The target is a LytTR family transcriptional regulator DNA-binding domain-containing protein from Aquirufa antheringensis.

Target sequence: MFVKDGFLFNRMSLRIKINDILWIKGLGNYSILILKNGRTYTSSRTLKVFELLLKEHGFIRPSKFSLVNLAYVIMPSKTPVSILQLKPTLEKIPVSRRRHAEIANLLLQYNS

Starting nanobody binder, numbered sequentially along the chain: QVQLQESGGGLVQAGGSLRLSCAVSGSGFNIQKMDWYRQAPGKQRELVASLLKDDIIVYADSVKGRFTITRDNAKNTVYLQMNSLKPEDTAVYYCHAFVNYKSSRFGFRNYWGQGTQVTVSS

All structures, and all judgments of whether an edit strengthens, weakens or preserves binding, are computed rather than measured.

## Step 1: V58Y

Problem: The starting binder is the first reference. Its Val58, in CDR2, rests against target Lys87 and Pro88. True or false: V58Y would boost predicted affinity.

Solution: False; predicted affinity goes down. The variant has no reliable modelled placement, so contacts cannot explain the loss.

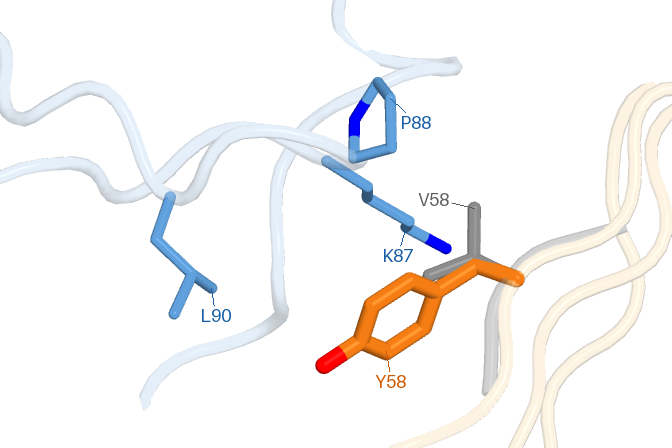
V58Y overlaid on the earlier pose near Lys87, Pro88 and Leu90, with the old side chain gray, the new one orange and target residues blue. The close-ups each come from a single predicted structure, whose polar contacts are dashed; the text counts only contacts that most of the models share.

## Step 2: K53S/Y111Q

Problem: Binder Lys53 (CDR2) grazes target Asn19, while binder Tyr111 (CDR3) makes no lasting contact. Is the K53S/Y111Q variant predicted to bind less well than the reference?

Solution: No, it is predicted to bind better and becomes the reference. Ser53 has no consistent partner and Gln111 only brushes target Ser112. These contacts explain little, and this step cannot credit either edit alone.

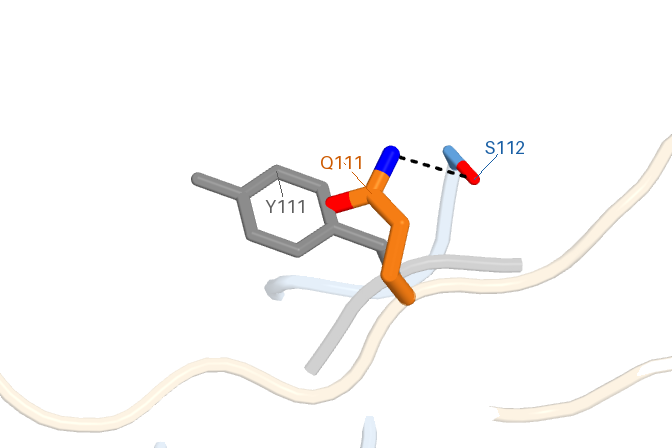
Y111Q beside target Ser112.

## Step 3: L52F

Problem: Binder Leu52, in CDR2, lies against target Tyr72 and Lys87. Is L52F a predicted gain-of-affinity substitution?

Solution: No, it greatly reduces predicted affinity, and no dependable pose emerges. A rigid ring may not fit where the branched leucine sits.

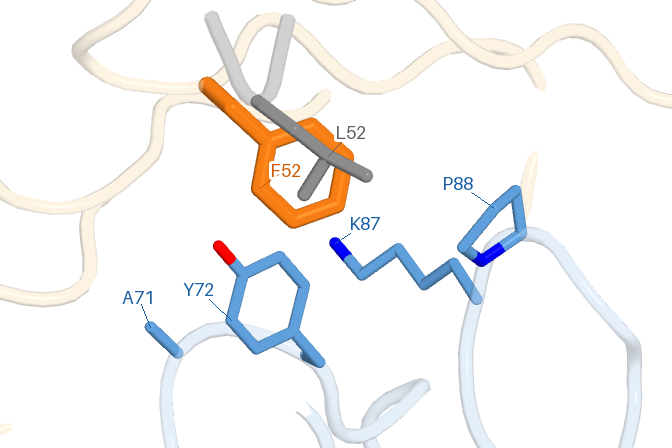
L52F overlaid on the earlier pose near target Ala71, Tyr72, Lys87 and Pro88.

## Step 4: V58Y

Problem: In the present reference, binder Val58 touches target Pro88. Report the expected binding outcome of V58Y in this background.

Solution: Likely improved, and the variant becomes the reference. Tyr58 reaches both Pro88 and Leu90 of the target, plausibly covering more nonpolar surface. Binder Lys33 also leaves the like-charged target Lys87 and meets target Tyr72. Given step 1, the benefit apparently depends on one or both edits from step 2.

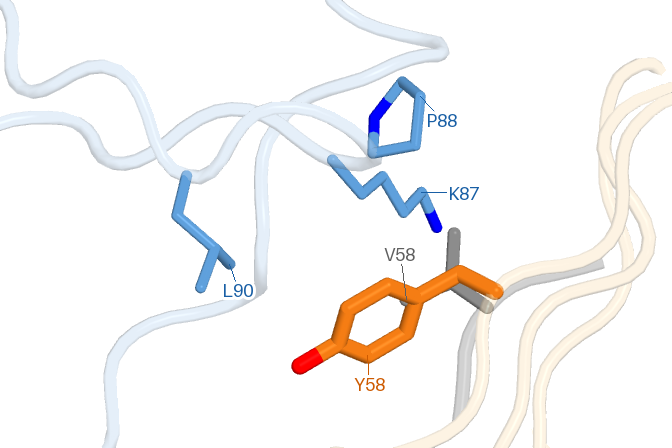
V58Y with target Lys87, Pro88 and Leu90.

## Step 5: F98M

Problem: Binder Phe98, in CDR3, covers Leu70 and Ala71 in a target helix. Does F98M leave predicted binding intact?

Solution: No, it impairs predicted binding. The binder adopts a different pose, with Met98 against target Leu53. A flexible methionine probably anchors the helical patch less well than a flat ring.

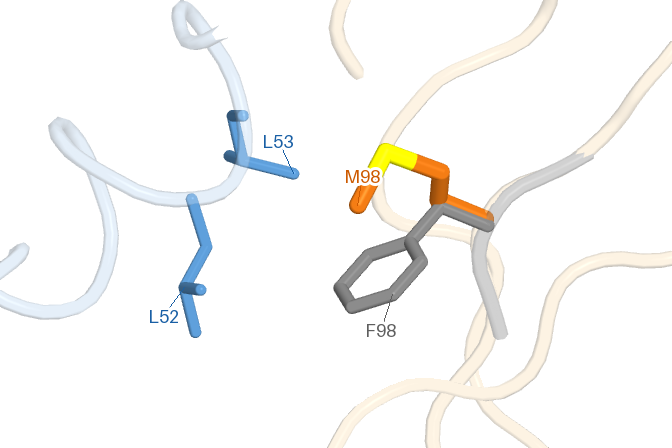
F98M near target Leu52 and Leu53, with the old binder overlaid on the new pose.

## Step 6: S50T

Problem: Binder Ser50, in CDR2, touches and hydrogen-bonds to target Lys87. In what direction, if any, would S50T move predicted binding?

Solution: Downward. Thr50 keeps both interactions, but the pose shifts, and contacts with target Tyr72, Ile74 and Lys78 are lost elsewhere. Even one extra methyl group may crowd this spot.

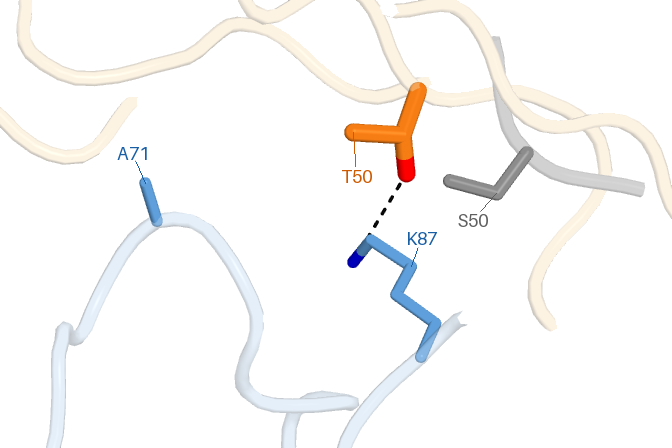
S50T with target Ala71 and Lys87.

## Step 7: Q111Y

Problem: Binder Gln111 just brushes target Tyr110. True or false: restoring tyrosine with Q111Y would raise predicted affinity.

Solution: False; predicted affinity falls sharply. Tyr111 leans on target Ser112, while binder Lys33 leaves target Tyr72 and returns to the like-charged Lys87. The effect may therefore be indirect. This reversal suggests that Y111Q contributed in step 2, though it says nothing about K53S alone.

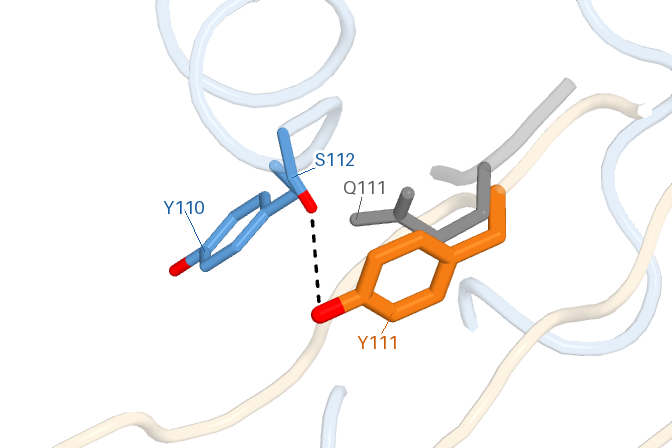
Q111Y with target Tyr110 and Ser112.

## Step 8: F108I

Problem: Binder Phe108, in CDR3, lies over His57 and Gly58 in a target loop. Is the F108I variant expected to bind less well than the reference?

Solution: Yes, it is expected to bind much less well. Ile108 keeps Gly58 but loses His57, and the pose shifts. A flat ring likely suits the histidine and the exposed glycine backbone better than a branched chain does.

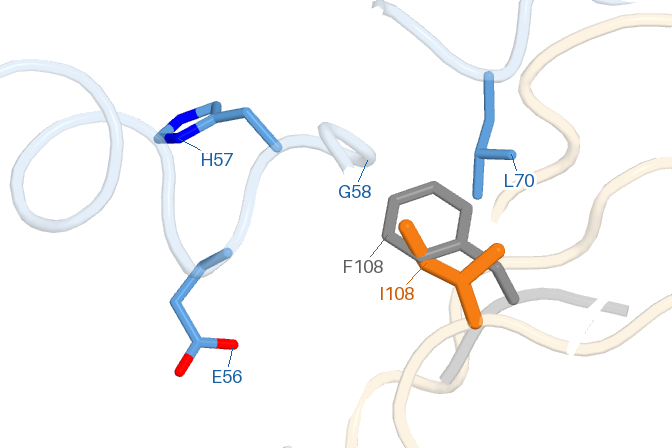
F108I with target Glu56, His57, Gly58 and Leu70.

## Step 9: S53G

Problem: Binder Ser53 makes only glancing contact with target Lys36. Is S53G predicted to gain affinity?

Solution: No, predicted affinity drops steeply, and the pose is uncertain. So faint a contact hardly explains this; glycine may instead loosen CDR2.

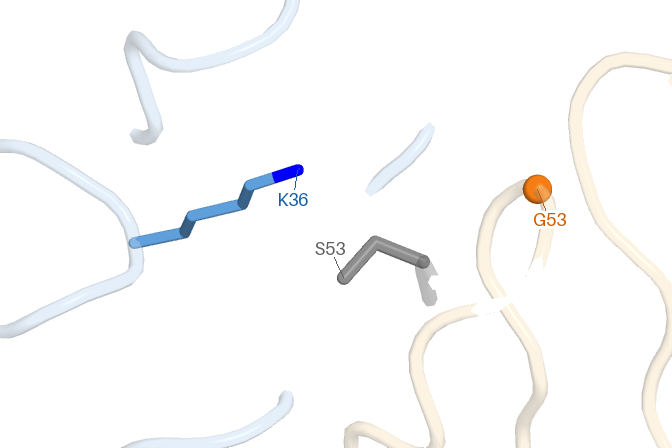
S53G overlaid on the earlier pose near target Lys36.

## Step 10: S53D

Problem: Binder Ser53 still sits at the fringe of target Lys36. Report the expected binding outcome of S53D relative to the reference.

Solution: Likely greatly impaired. Asp53 hydrogen-bonds to target Asn19 instead of pairing with the lysine. The pose shifts, and binder Leu52 loses target Lys87. Together with step 9, this hints that the position matters through how it sets CDR2.

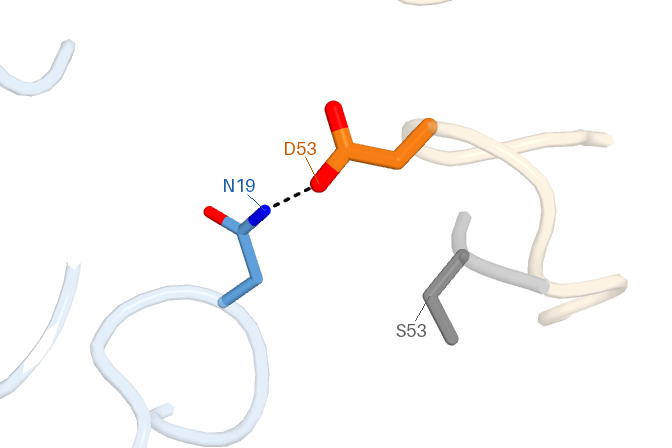
S53D near target Asn19, with the old binder overlaid on the new pose.

## Step 11: S50F

Problem: Binder Ser50 hydrogen-bonds to target Lys87, which also forms a salt bridge with binder Asp35. Does S50F preserve predicted binding?

Solution: No, predicted binding weakens. Phe50 contacts target Tyr72 and Lys87, but the pose shifts and both the hydrogen bond and the salt bridge disappear. The added packing apparently cannot make up for them.

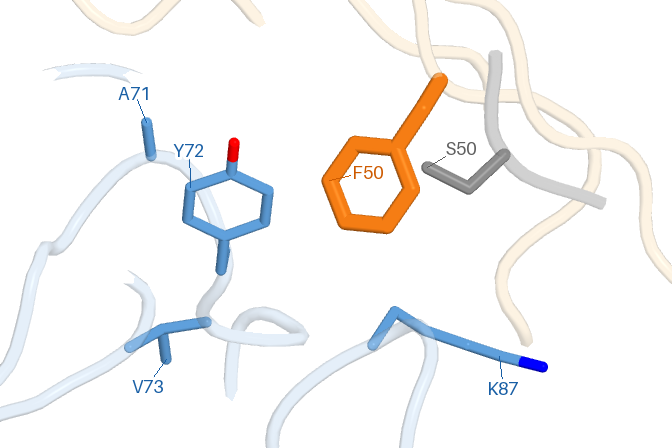
S50F with target Ala71, Tyr72, Val73 and Lys87.

## Step 12: L52H/F108W

Problem: Binder Leu52 touches target Tyr72, Lys87 and Pro88, and binder Phe108 touches target His57 and Gly58. Which way, if at all, would L52H/F108W move predicted binding?

Solution: Far downward, with no trustworthy pose. Histidine brings polarity to a largely nonpolar contact and tryptophan adds bulk, so either or both could be responsible.

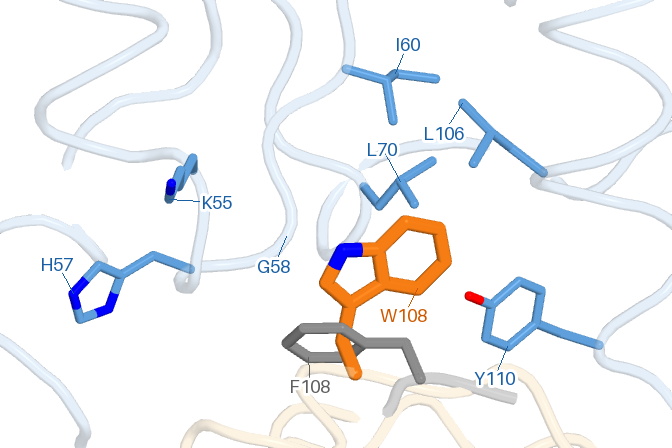
F108W with target residues including His57, Gly58, Leu70 and Tyr110.

## Step 13: N110F

Problem: Binder Asn110, in CDR3, rests on target Met75. True or false: N110F would boost predicted affinity.

Solution: True, predicted affinity goes up, and this variant becomes the reference. Phe110 contacts target Leu70, Met75, Tyr110 and Asn111, and its backbone hydrogen-bonds to that of target Tyr110. The ring probably fills a mostly hydrophobic site that asparagine leaves underused.

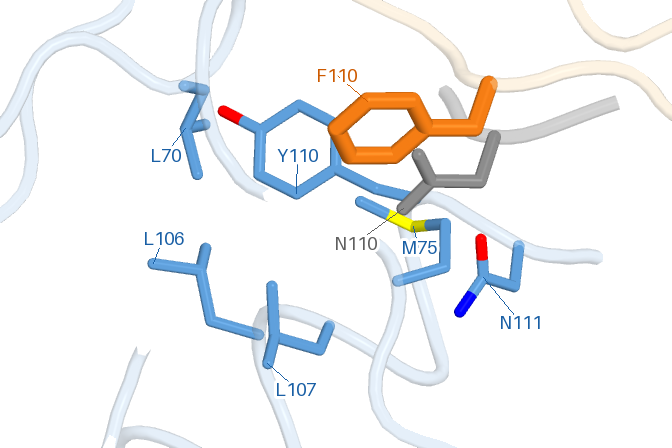
N110F with target Leu70, Met75, Leu106, Leu107, Tyr110 and Asn111.

## Step 14: Y58R

Problem: Binder Tyr58 spans target Pro88 and Leu90. Is the Y58R variant predicted to bind less well than the reference?

Solution: Yes, far less well in the prediction. Arg58 keeps only Leu90, and binder Ser50 loses its hold on target Lys87. A positive charge likely suits neither this nonpolar patch nor the nearby lysine.

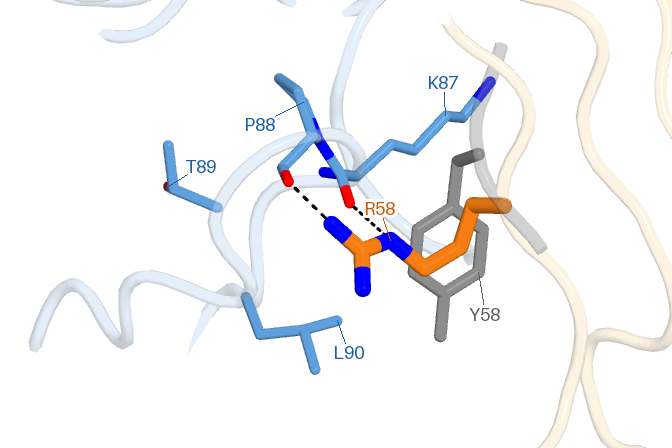
Y58R with target Lys87, Pro88, Thr89 and Leu90.

## Step 15: F110A

Problem: Binder Phe110 sits among target Leu70, Met75, Tyr110 and Asn111. Is F110A expected to be a gain-of-affinity substitution?

Solution: No, it reduces expected affinity. Ala110 retains the backbone hydrogen bond and the contact with target Asn111 but gives up the other packing. This points to the ring, more than the hydrogen bond, as the source of the gain in step 13.

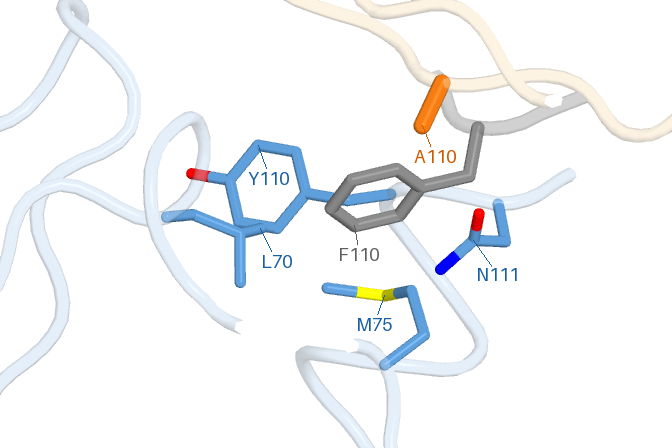
F110A with target Leu70, Met75, Tyr110 and Asn111.

## Step 16: L52F/F106N

Problem: Binder Leu52 nestles against target Tyr72, Lys87 and Pro88, and its backbone hydrogen-bonds to target Lys36. Binder Phe106, in CDR3, has no stable contact. Report the expected binding outcome of L52F/F106N.

Solution: Likely severely impaired. In a shifted pose, Phe52 touches only target Ala71 and Tyr72, and Asn106 skims target Lys55. Step 3 makes L52F the likelier cause, but F106N is not tested alone.

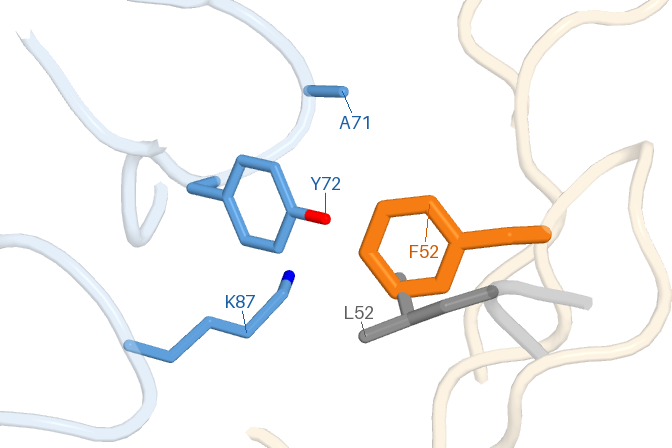
L52F near target Ala71, Tyr72 and Lys87, with the old binder overlaid on the new pose.

## Step 17: Y58S

Problem: Binder Tyr58 lies across target Pro88 and Leu90. Does Y58S leave predicted binding intact?

Solution: No, it badly impairs predicted binding. Ser58 holds no consistent contact, the pose shifts, and binder Asp35 loses its salt bridge to target Lys87. Serine is probably too short and polar to cover the patch.

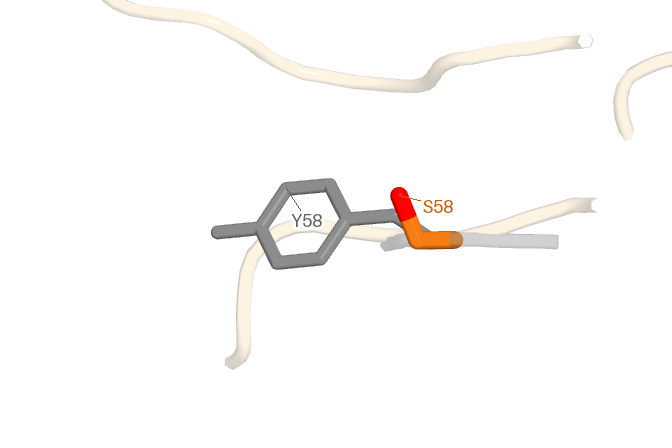
Y58S with the old binder overlaid on the new pose and no target residue near enough to draw.

## Step 18: S50E

Problem: Binder Ser50 remains hydrogen-bonded to target Lys87. In what direction, if any, would S50E move predicted binding?

Solution: Steeply downward, and the variant has no reliable pose. Glutamate could in principle pair with the lysine, but binder Asp35 already does. As with threonine and phenylalanine, the larger side chain may simply not fit.

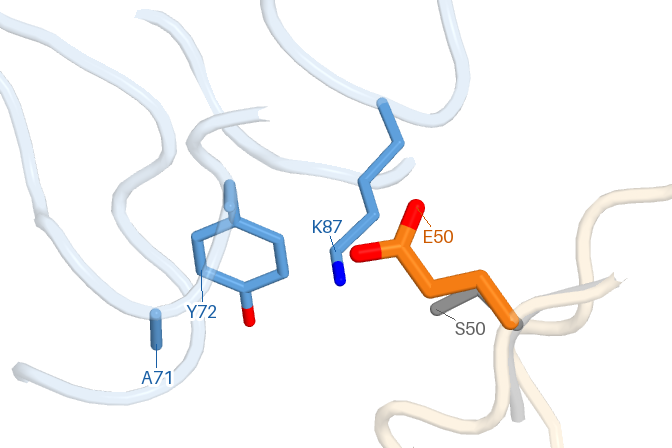
S50E overlaid on the earlier pose near target Ala71, Tyr72 and Lys87.

## What the predictions favor

The best design is the reference from step 13, carrying K53S/V58Y/N110F/Y111Q. It has a confidently modelled interface and is predicted to bind far better than the start.

Final sequence: QVQLQESGGGLVQAGGSLRLSCAVSGSGFNIQKMDWYRQAPGKQRELVASLLSDDIIYYADSVKGRFTITRDNAKNTVYLQMNSLKPEDTAVYYCHAFVNYKSSRFGFRFQWGQGTQVTVSS

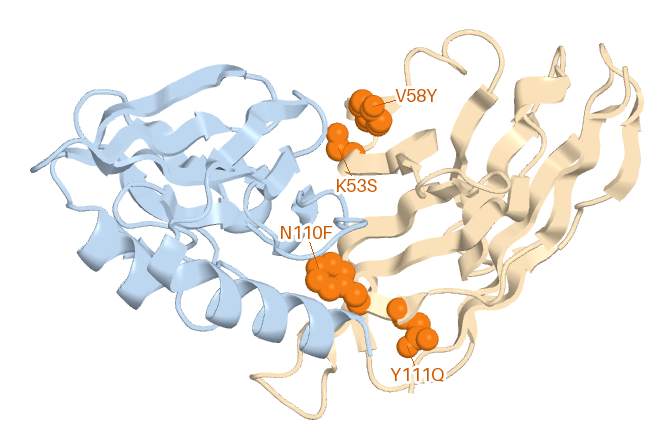
The whole final complex, with the target pale blue, the binder pale orange and the side chains that differ from the start as orange spheres.

The predictions favor aromatic rings at four binder positions: Phe98 on target Leu70 and Ala71, Phe108 on His57 and Gly58, Phe110 among Leu70, Met75 and Tyr110, and Tyr58 on Pro88 and Leu90. Tyr58 is favored only with K53S/Y111Q in place.

Around target Lys87, they favor a small Ser50 for the hydrogen bond and an aliphatic Leu52, alongside the salt bridge from binder Asp35. Binder Tyr37, Arg45, Leu47, His96 and Trp112 also hold the target stretch from Ile74 to Ser77, although no step tests them.

At the binder's periphery, they favor serine over glycine or aspartate at 53, and glutamine over tyrosine at 111. They argue against enlarging Ser50, placing a ring at 52, putting arginine or serine at 58, or trading the CDR3 rings at 98, 108 and 110 for nonaromatic side chains.